Fitting a nanobody to a MoaF-like domain

The site on this target, a MoaF-like domain-containing protein from Bacteroidota, poses a problem of mixed chemistry. Its strands present leucines and isoleucines, while its loops carry acids, tyrosines and an asparagine. A binder has to cover the greasy side chains without stranding polar groups away from water. Every structure and binding effect here is computed by a structure prediction model, not measured.

The target sequence is MKKVIFIIMILTTIISCKNQNESKDELTEMEKGRPKETVSLSGKSFEYNYGDYVYEVNFKSETTLHWKCVKGNEKGREADETYSKQKLNNYTLFISWVEEDGLGVSQVINLKNNTVNTFLKIGKEIIPIAGTIHELQKLDE

The starting nanobody is QVQLVESGGGLVQAEGSLRLSCLVSGDDFNPIFMGWYRQAPGKQREFVARIDGDGNIEYADSVRGRFTISKDNSKKTLYLQMGSLQPEDTAVYYCRLFDGRDYWGQGTQVTVSS

Predicted starting complex, target first:
């Protein structure tokens, strides 16, 4: 009888001190202390540097972007595109669009590592290109 | 503006060799990729070989080991060295350049006689 009562009191104390409440409270504090905003591209501009080809990409909204080639054979070309996205995690997005001439663009952007990996779909062919991505600072005017 | 002009086609006997050239006109020679394609009578145009901006090369299985793609940046020229030619290689061969825009040459005829 005395051992069973002692074990029950120890188990009750351990349950009361168990980290579940501490882990729940820590998670709640983290959620309260940080905005629950996902990574958003809207209103931001980025440099995509593929080496010999460099683009400036302005994400005008959650579904519209504008790109401009600033280095390479098509320097000065620009267009607006309607894009779709999938969030892979808080710093990684999977983005895709189709251009007016039928060129398919699918890319993974990793804002933690500053990488962009792109597949260009041209008819039945898929061509990989890879580079770096950096957010552009707005100029004071 | 980019223009592509193929040359080097002609009539050759089976087991023979040809070298195709594609001269690129324009100020910049910095394509995302270039390639060779061919179209035999009554067939769809098919891939032959490609070289991309990273220098990766790809061949169709039907030509692997017999054909070699290369380029000379100083001459703005793409090459296709074709060896061990067979009658089945008879086609119009097209040069392609993609730099954000898709460019095709006029084609050059290759005819392989038995």
């Amino acid at each position: 009888m005395k051992k069973v009562i002692f074990i029950i009191m120890i188990l009750t104390t351990i349950i009361s001190c168990k980290n579940q409440n501490e882990s729940k409270d820590e998670l709640t504090e983290m959620e309260k202390g940080r905005p629950k905003e996902t990574v958003s591209l809207s209103g931001k501009s980025f440099e995509y540097n593929y080496g010999d080809y460099v683009y400036e990409v302005n994400f005008k909204s959650e579904t519209t972007l504008h790109w401009k080639c600033v280095k390479g054979n098509e320097k000065g070309r620009e267009a607006d595109e309607t894009y779709s996205k999938q969030k892979l995690n808080n710093y990684t997005l999977f983005i895709s669009w189709v251009e007016e001439d039928g060129l398919g663009v699918s890319q993974v952007i990793n804002l933690k590592n500053n990488t962009v990996n792109t597949f260009l779909k041209i008819g039945k062919e898929i061509i990989p290109i890879a580079g770096t991505i950096h957010e552009l600072q707005k100029l004071d005017e | 503006q980019v223009q592509l002009v193929e040359s080097g086609g002609g009539l050759v006997q089976a087991e023979g060799s040809l070298r195709l050239s594609c001269l690129v006109s324009g100020d910049d020679f910095n394509p995302i990729f270039m390639g060779w394609y061919r179209q035999a009578p009554g067939k769809q145009r098919e891939f032959v070989a490609r070289i991309d901006g990273d220098g990766n090369i790809e061949y169709a299985d039907s030509v692997r080991g017999r054909f070699t793609i290369s380029k000379d940046n100083s001459k703005k020229t793409l090459y296709l060295q074709m060896g061990s030619l067979q009658p089945e290689d008879t086609a119009v061969y097209y040069c392609r350049l993609f730099d954000g825009r898709d460019y095709w040459g006029q084609g050059t005829q290759v005819t392989v006689s038995s």

Numbering runs sequentially along each chain, not by an antibody scheme. Each candidate makes several edits to the parent, the best design so far, within its binding loops, CDR1, CDR2 and CDR3.

The first candidate has leucine in place of Ile32, tyrosine in place of Phe33, threonine in place of Arg50 and asparagine in place of Arg101. Versus the parent, it is predicted to bind worse. In the parent's CDR1, Ile32 rests on target Tyr53, and Phe33 on target Ile122 and Ile127. Arg50 in CDR2 forms a salt bridge with target Glu125, and Arg101 in CDR3 lies against the like-charged target Arg77. Losing the bridge or adding a hydroxyl among isoleucines could be costly, but the candidate cannot be placed reliably. The parent stays.

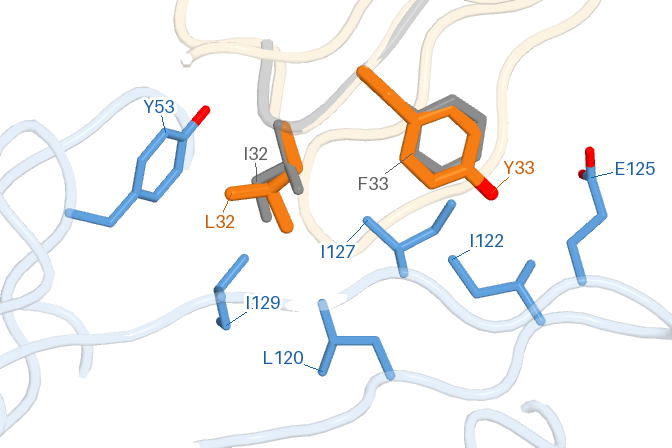
Tyrosine in place of Phe33 and leucine in place of Ile32 are overlaid on the parent's pose, old side chains gray and new ones orange, with target residues including Tyr53, Ile122 and Ile127 in blue. Throughout, dashed lines are the polar contacts of just the one model drawn; the discussion ignores those that don't recur across predictions.

It seems that leucine in place of Phe98 and valine in place of Asp99, both in CDR3, are together unfavorable to predicted binding. Phe98 covers target Leu103 and Ile122, and Asp99 hydrogen bonds to target Asn73. Leucine offers less surface than a ring, and valine's side chain cannot hydrogen bond, though the new pose is too uncertain to confirm either explanation. Neither edit is kept.

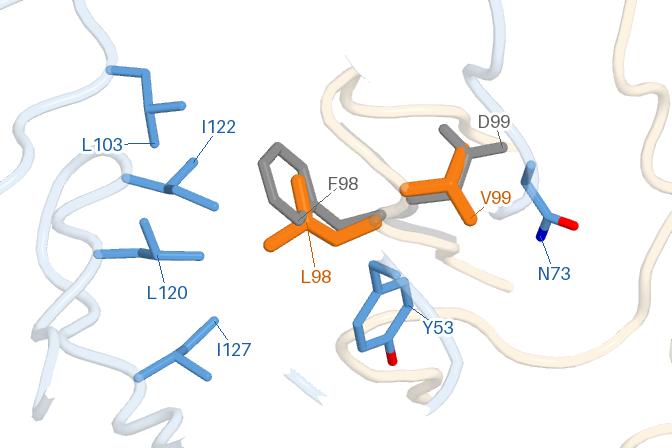
Leucine in place of Phe98 and valine in place of Asp99 appear with target Asn73, Leu103 and Ile122.

If I had to sum up the prediction for serine in place of Asp28 and asparagine in place of Asp54 in a word, it would be better. In CDR1, Asp28 only grazes target Asn73, whereas Ser28 makes a backbone hydrogen bond with it. In CDR2, Asp54 has no steady partner, whereas Asn54 lies against target Tyr50 and bonds to the backbone of target Gly51 and Ala130. An amide can donate hydrogen bonds to backbone carbonyls and a carboxylate cannot, which may explain the gain. Binder Asn30 also trades a bond to target Tyr53 for a backbone pairing with Asn73. This candidate becomes the parent.

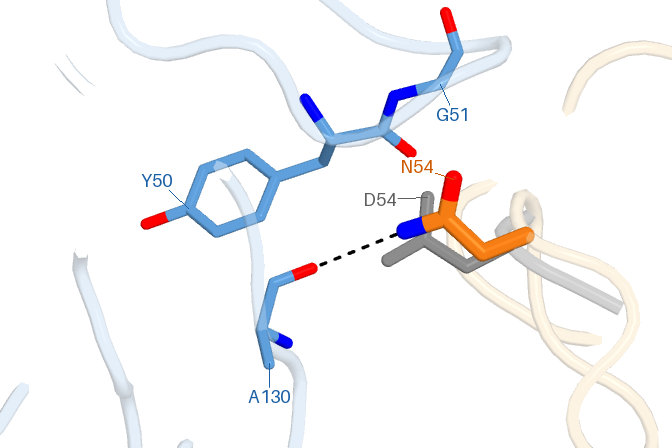
Asparagine in place of Asp54 appears with target Tyr50, Gly51 and Ala130, the old binder overlaid on the new pose.

Note on serine in place of Pro31 with glycine in place of Asp99: predicted binding goes up sharply. Position 31 in CDR1 hardly meets the target either way. Asp99 by now presses on target Tyr53, Asn73 and Glu74, putting two negative charges close together. Glycine keeps the backbone hydrogen bond to Tyr53 and sheds the acid. Relief of repulsion plausibly outweighs the hydrogen bonds to target Asn73 that binder Ser28 and Asn30 lose, although removing proline may also help. Both edits carry forward.

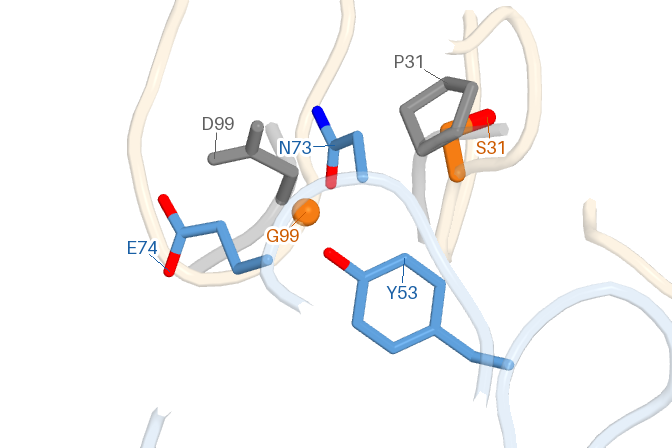
Serine in place of Pro31 and glycine in place of Asp99 appear with target Tyr53, Asn73 and Glu74.

When valine in place of Gly99 and lysine in place of Arg101 are introduced, the modelled complex is much weaker. Valine touches target Tyr53 and Asn73 but loses the backbone bond to Tyr53. Arg101 leans on target Glu74 and makes a backbone hydrogen bond with it, while lysine scarcely reaches it. Keeping a charge does not guarantee keeping a contact. Both edits are dropped.

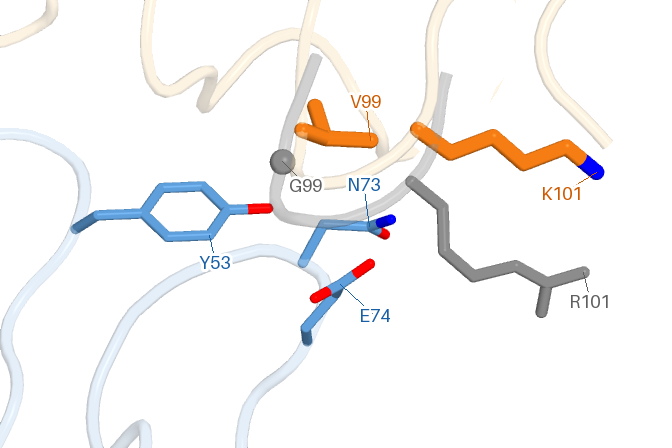
Valine in place of Gly99 and lysine in place of Arg101 appear with target Tyr53, Asn73 and Glu74.

Versus the parent, a candidate with leucine in place of Phe33 and tryptophan in place of Asn54 is predicted to bind far worse. It gives up the ring on target Ile122 and Ile127, and the asparagine now bonded to the backbone of target Tyr50 and Ala130. Tryptophan may be too bulky there, but no dependable pose emerges to show it. The parent stands.

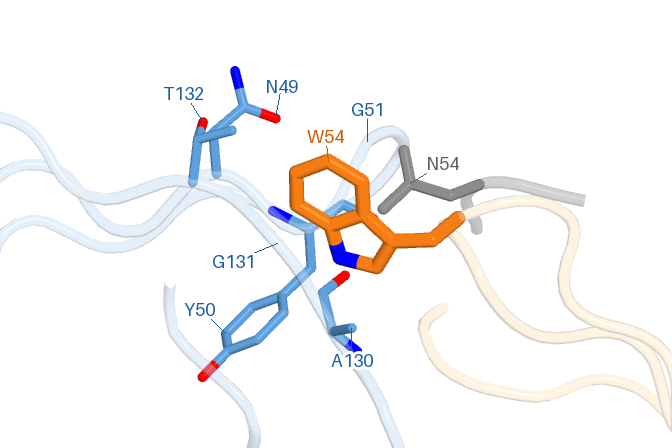
Tryptophan in place of Asn54 is overlaid on the parent's pose, with target Tyr50, Gly51 and Ala130.

It seems that threonine in place of Gly99, with glutamate in place of Asp102 further along CDR3, is unfavorable to computed binding. Threonine keeps the backbone bond to target Tyr53, touches Asn73 and hydrogen bonds to Glu74. Position 102 only brushes target Ile122 in either form. Binder Arg101 stops resting on Glu74, while Ser28 regains its bond to Asn73, so the contacts do not readily explain the decline. The edits are set aside.

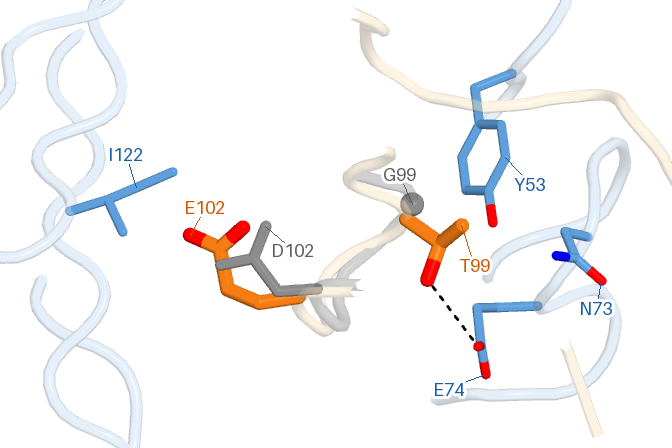
Threonine in place of Gly99 and glutamate in place of Asp102 appear with target Tyr53, Glu74 and Ile122.

If I had to sum up leucine in place of Phe33 with lysine in place of Arg101, the prediction would be much worse. Leucine holds target Ile127 but loses Ile122, suggesting that it takes a ring to span both. Lysine again lets go of target Glu74, and binder Asn30 loses its backbone pairing with target Asn73. New contacts, including a restored salt bridge from binder Arg50 to target Glu125, apparently fail to compensate. The parent is unchanged.

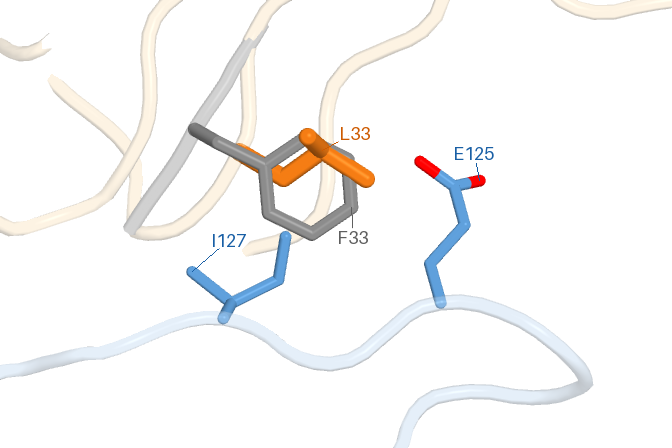
Leucine in place of Phe33 appears with target Glu125 and Ile127, the old binder overlaid on the new pose.

Note on isoleucine in place of Phe98 with asparagine in place of Gly99: expected binding goes down steeply. The parent's Phe98 spreads over target Leu103, Leu120 and Ile122, next to the backbone bond from Gly99 to target Tyr53. A smaller, branched side chain beside a larger neighbor could disturb both, although the candidate's placement is unresolved. Neither edit survives.

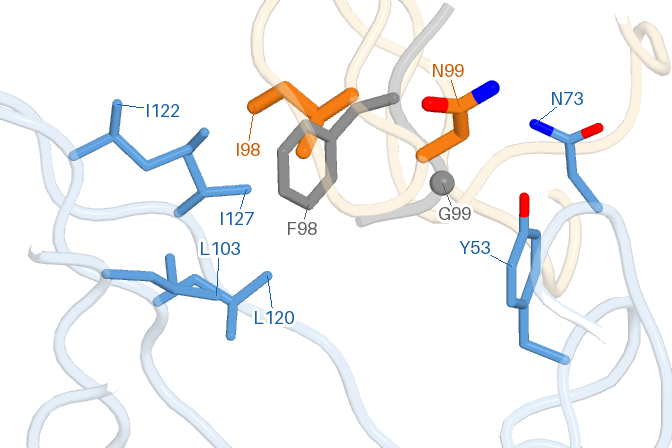
Isoleucine in place of Phe98 and asparagine in place of Gly99 appear with target Tyr53, Leu103, Leu120 and Ile122.

When asparagine in place of Arg101 and phenylalanine in place of Tyr103 enter CDR3, the modelled complex is weaker. Arg101 engages target Glu74, and Tyr103 skims target Asn73 and Glu74. Neither replacement keeps a steady contact, perhaps because this acidic spot suits a long cation and a hydroxyl. We keep the parent.

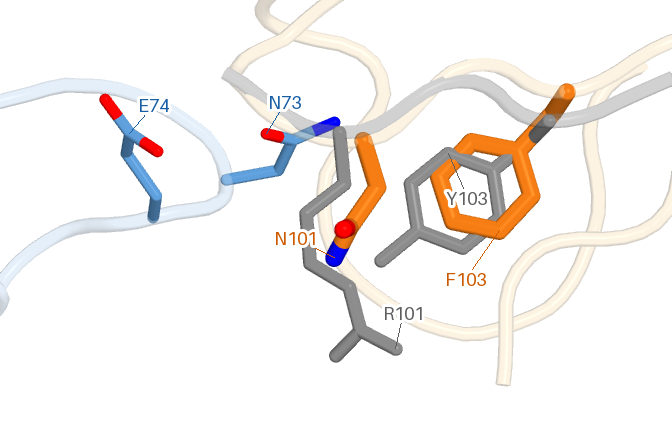
Asparagine in place of Arg101 and phenylalanine in place of Tyr103 appear with target Asn73 and Glu74.

Versus the parent, serine in place of Asn30 with aspartate in place of Gly99 gives far worse predicted binding. In CDR1, serine still meets target Gly72, but exchanges target Asp52 for Tyr53 and loses the backbone pairing with Asn73. Asp99 hydrogen bonds to target Tyr53 yet returns a negative charge beside Glu74. Either edit could be responsible, and both are discarded.

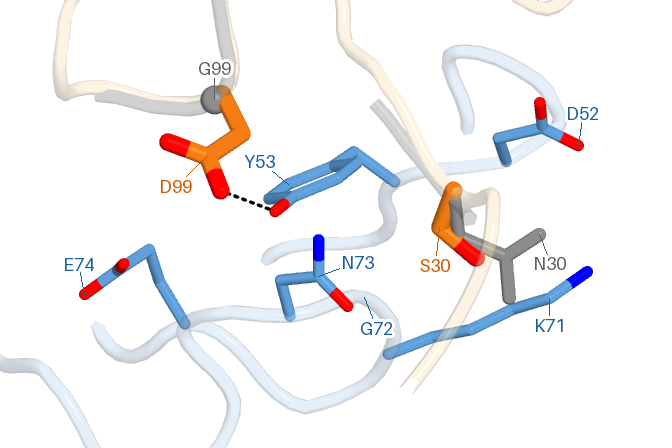
Serine in place of Asn30 and aspartate in place of Gly99 appear with target Asp52, Tyr53, Asn73 and Glu74.

Now take leucine in place of Phe29, isoleucine in place of Met34, phenylalanine in place of binder Asp52 and serine in place of Gly99. It seems that this set is favorable to predicted binding. Positions 29 and 34 in CDR1 make no lasting target contact before or after. In CDR2, the aspartate hardly reaches target Ile129, whereas Phe52 lies on both Ile127 and Ile129, a more natural partner for hydrocarbon. Ser99 gives up the backbone bond to target Tyr53, but hydrogen bonds to Asn73 and meets Glu74 without a charge. The credit cannot be divided, and all four edits pass into the new parent.

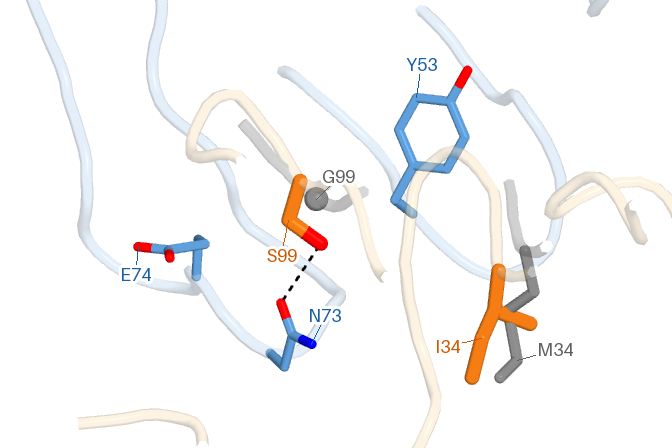
Serine in place of Gly99 and isoleucine in place of Met34 appear with target Tyr53, Asn73 and Glu74.

If I had to sum up proline in place of Ser31 with aspartate in place of Ser99, the computed verdict would be far worse. Position 31 stays marginal, while Asp99 loses serine's bond to target Asn73 and again faces Glu74. Binder Asn30 loses its hold on target Asp52 and Gly72 and its backbone pairing with Asn73, possibly because the adjacent proline constrains the loop. Both serines stay.

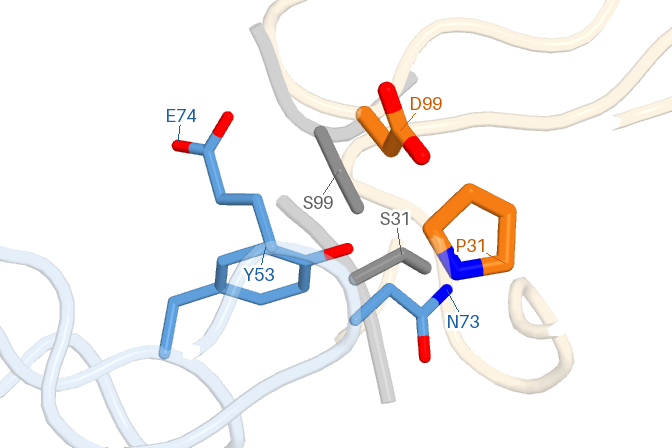
Proline in place of Ser31 and aspartate in place of Ser99 appear with target Tyr53, Asn73 and Glu74.

Note on lysine in place of Arg50 with arginine in place of Tyr103: predicted binding goes down. Lysine largely loses the contact Arg50 makes with target Ile127. Arg103 turns tyrosine's hydrogen bond to target Glu74 into a salt bridge, but binder Arg101 no longer rests on that glutamate. The two arginines may be competing for one partner. The parent remains.

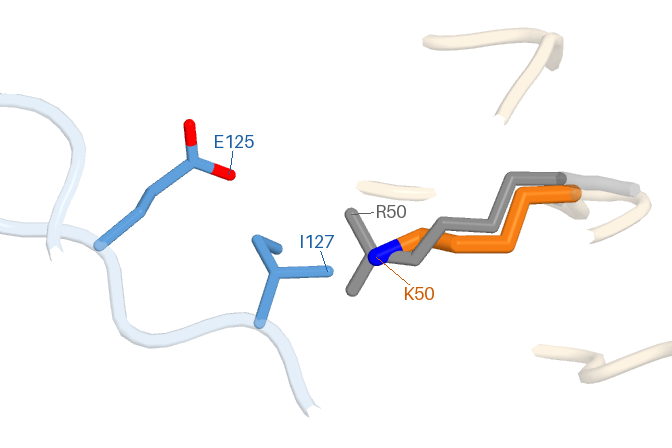
Lysine in place of Arg50 appears with target Glu125 and Ile127.

When lysine in place of Gly53, tyrosine in place of Asn54, tyrosine in place of Gly100 and aspartate in place of Arg101 are introduced, the modelled complex is much weaker. In the parent's CDR2, Gly53 and Asn54 pair backbone to backbone with target Asp52 and Tyr50, a close approach that large side chains probably obstruct. In CDR3, Gly100 grazes target Arg77 and Asp101, and Arg101 lies on target Glu74 and Arg77. An acid there might suit Arg77 but repel Glu74. Without a trustworthy pose these remain guesses, and the edits are dropped.

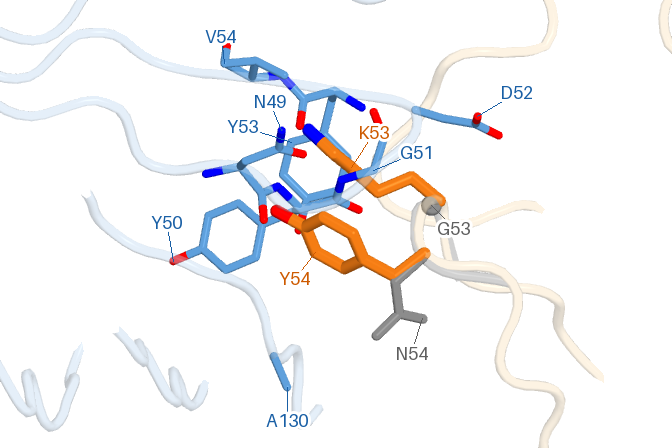
Lysine in place of Gly53 and tyrosine in place of Asn54 are overlaid on the parent's pose, with target Tyr50, Asp52 and Ala130.

The best design is therefore the twelfth candidate, which differs from the start by Ser28, Leu29, Ser31, Ile34, Phe52, Asn54 and Ser99. Its interface is modelled with confidence, and it is predicted to bind far better than the starting nanobody.

Its sequence is QVQLVESGGGLVQAEGSLRLSCLVSGDSLNSIFIGWYRQAPGKQREFVARIFGNGNIEYADSVRGRFTISKDNSKKTLYLQMGSLQPEDTAVYYCRLFSGRDYWGQGTQVTVSS

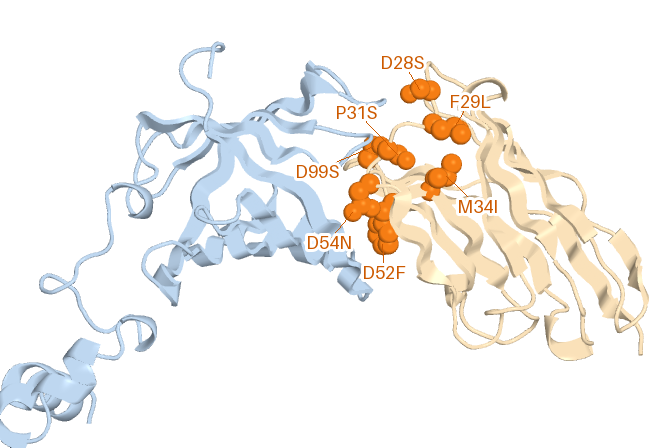
The whole final complex shows the target in pale blue and the binder in pale orange, with side chains that differ from the start as orange spheres.

Because no edit is tested alone, the lessons are inferences. Over the strands, the predictions favor broad hydrophobic side chains: binder Phe98 on target Leu103, Leu120 and Ile122, Phe33 on target Ile122 and Ile127, and Phe52 on target Ile127 and Ile129, supported by binder Ile32 and Arg50. Binder Tyr37 and Arg96 hold target Glu125, and binder Lys71 pairs with target Asp52, though no candidate varies them.

Along the target's loops, the predictions favor compact, neutral residues that hydrogen bond, often through the backbone: asparagine at binder positions 30 and 54, glycine at 53, and glycine or serine at 99. Binder Arg101 and Tyr103 attend to target Glu74. They disfavor candidates with an acid or anything larger than serine at 99, bulk at 53 and 54, aliphatic replacements for the rings at 33 and 98, or lysine standing in for arginine at 50 and 101, even when a new salt bridge appears elsewhere.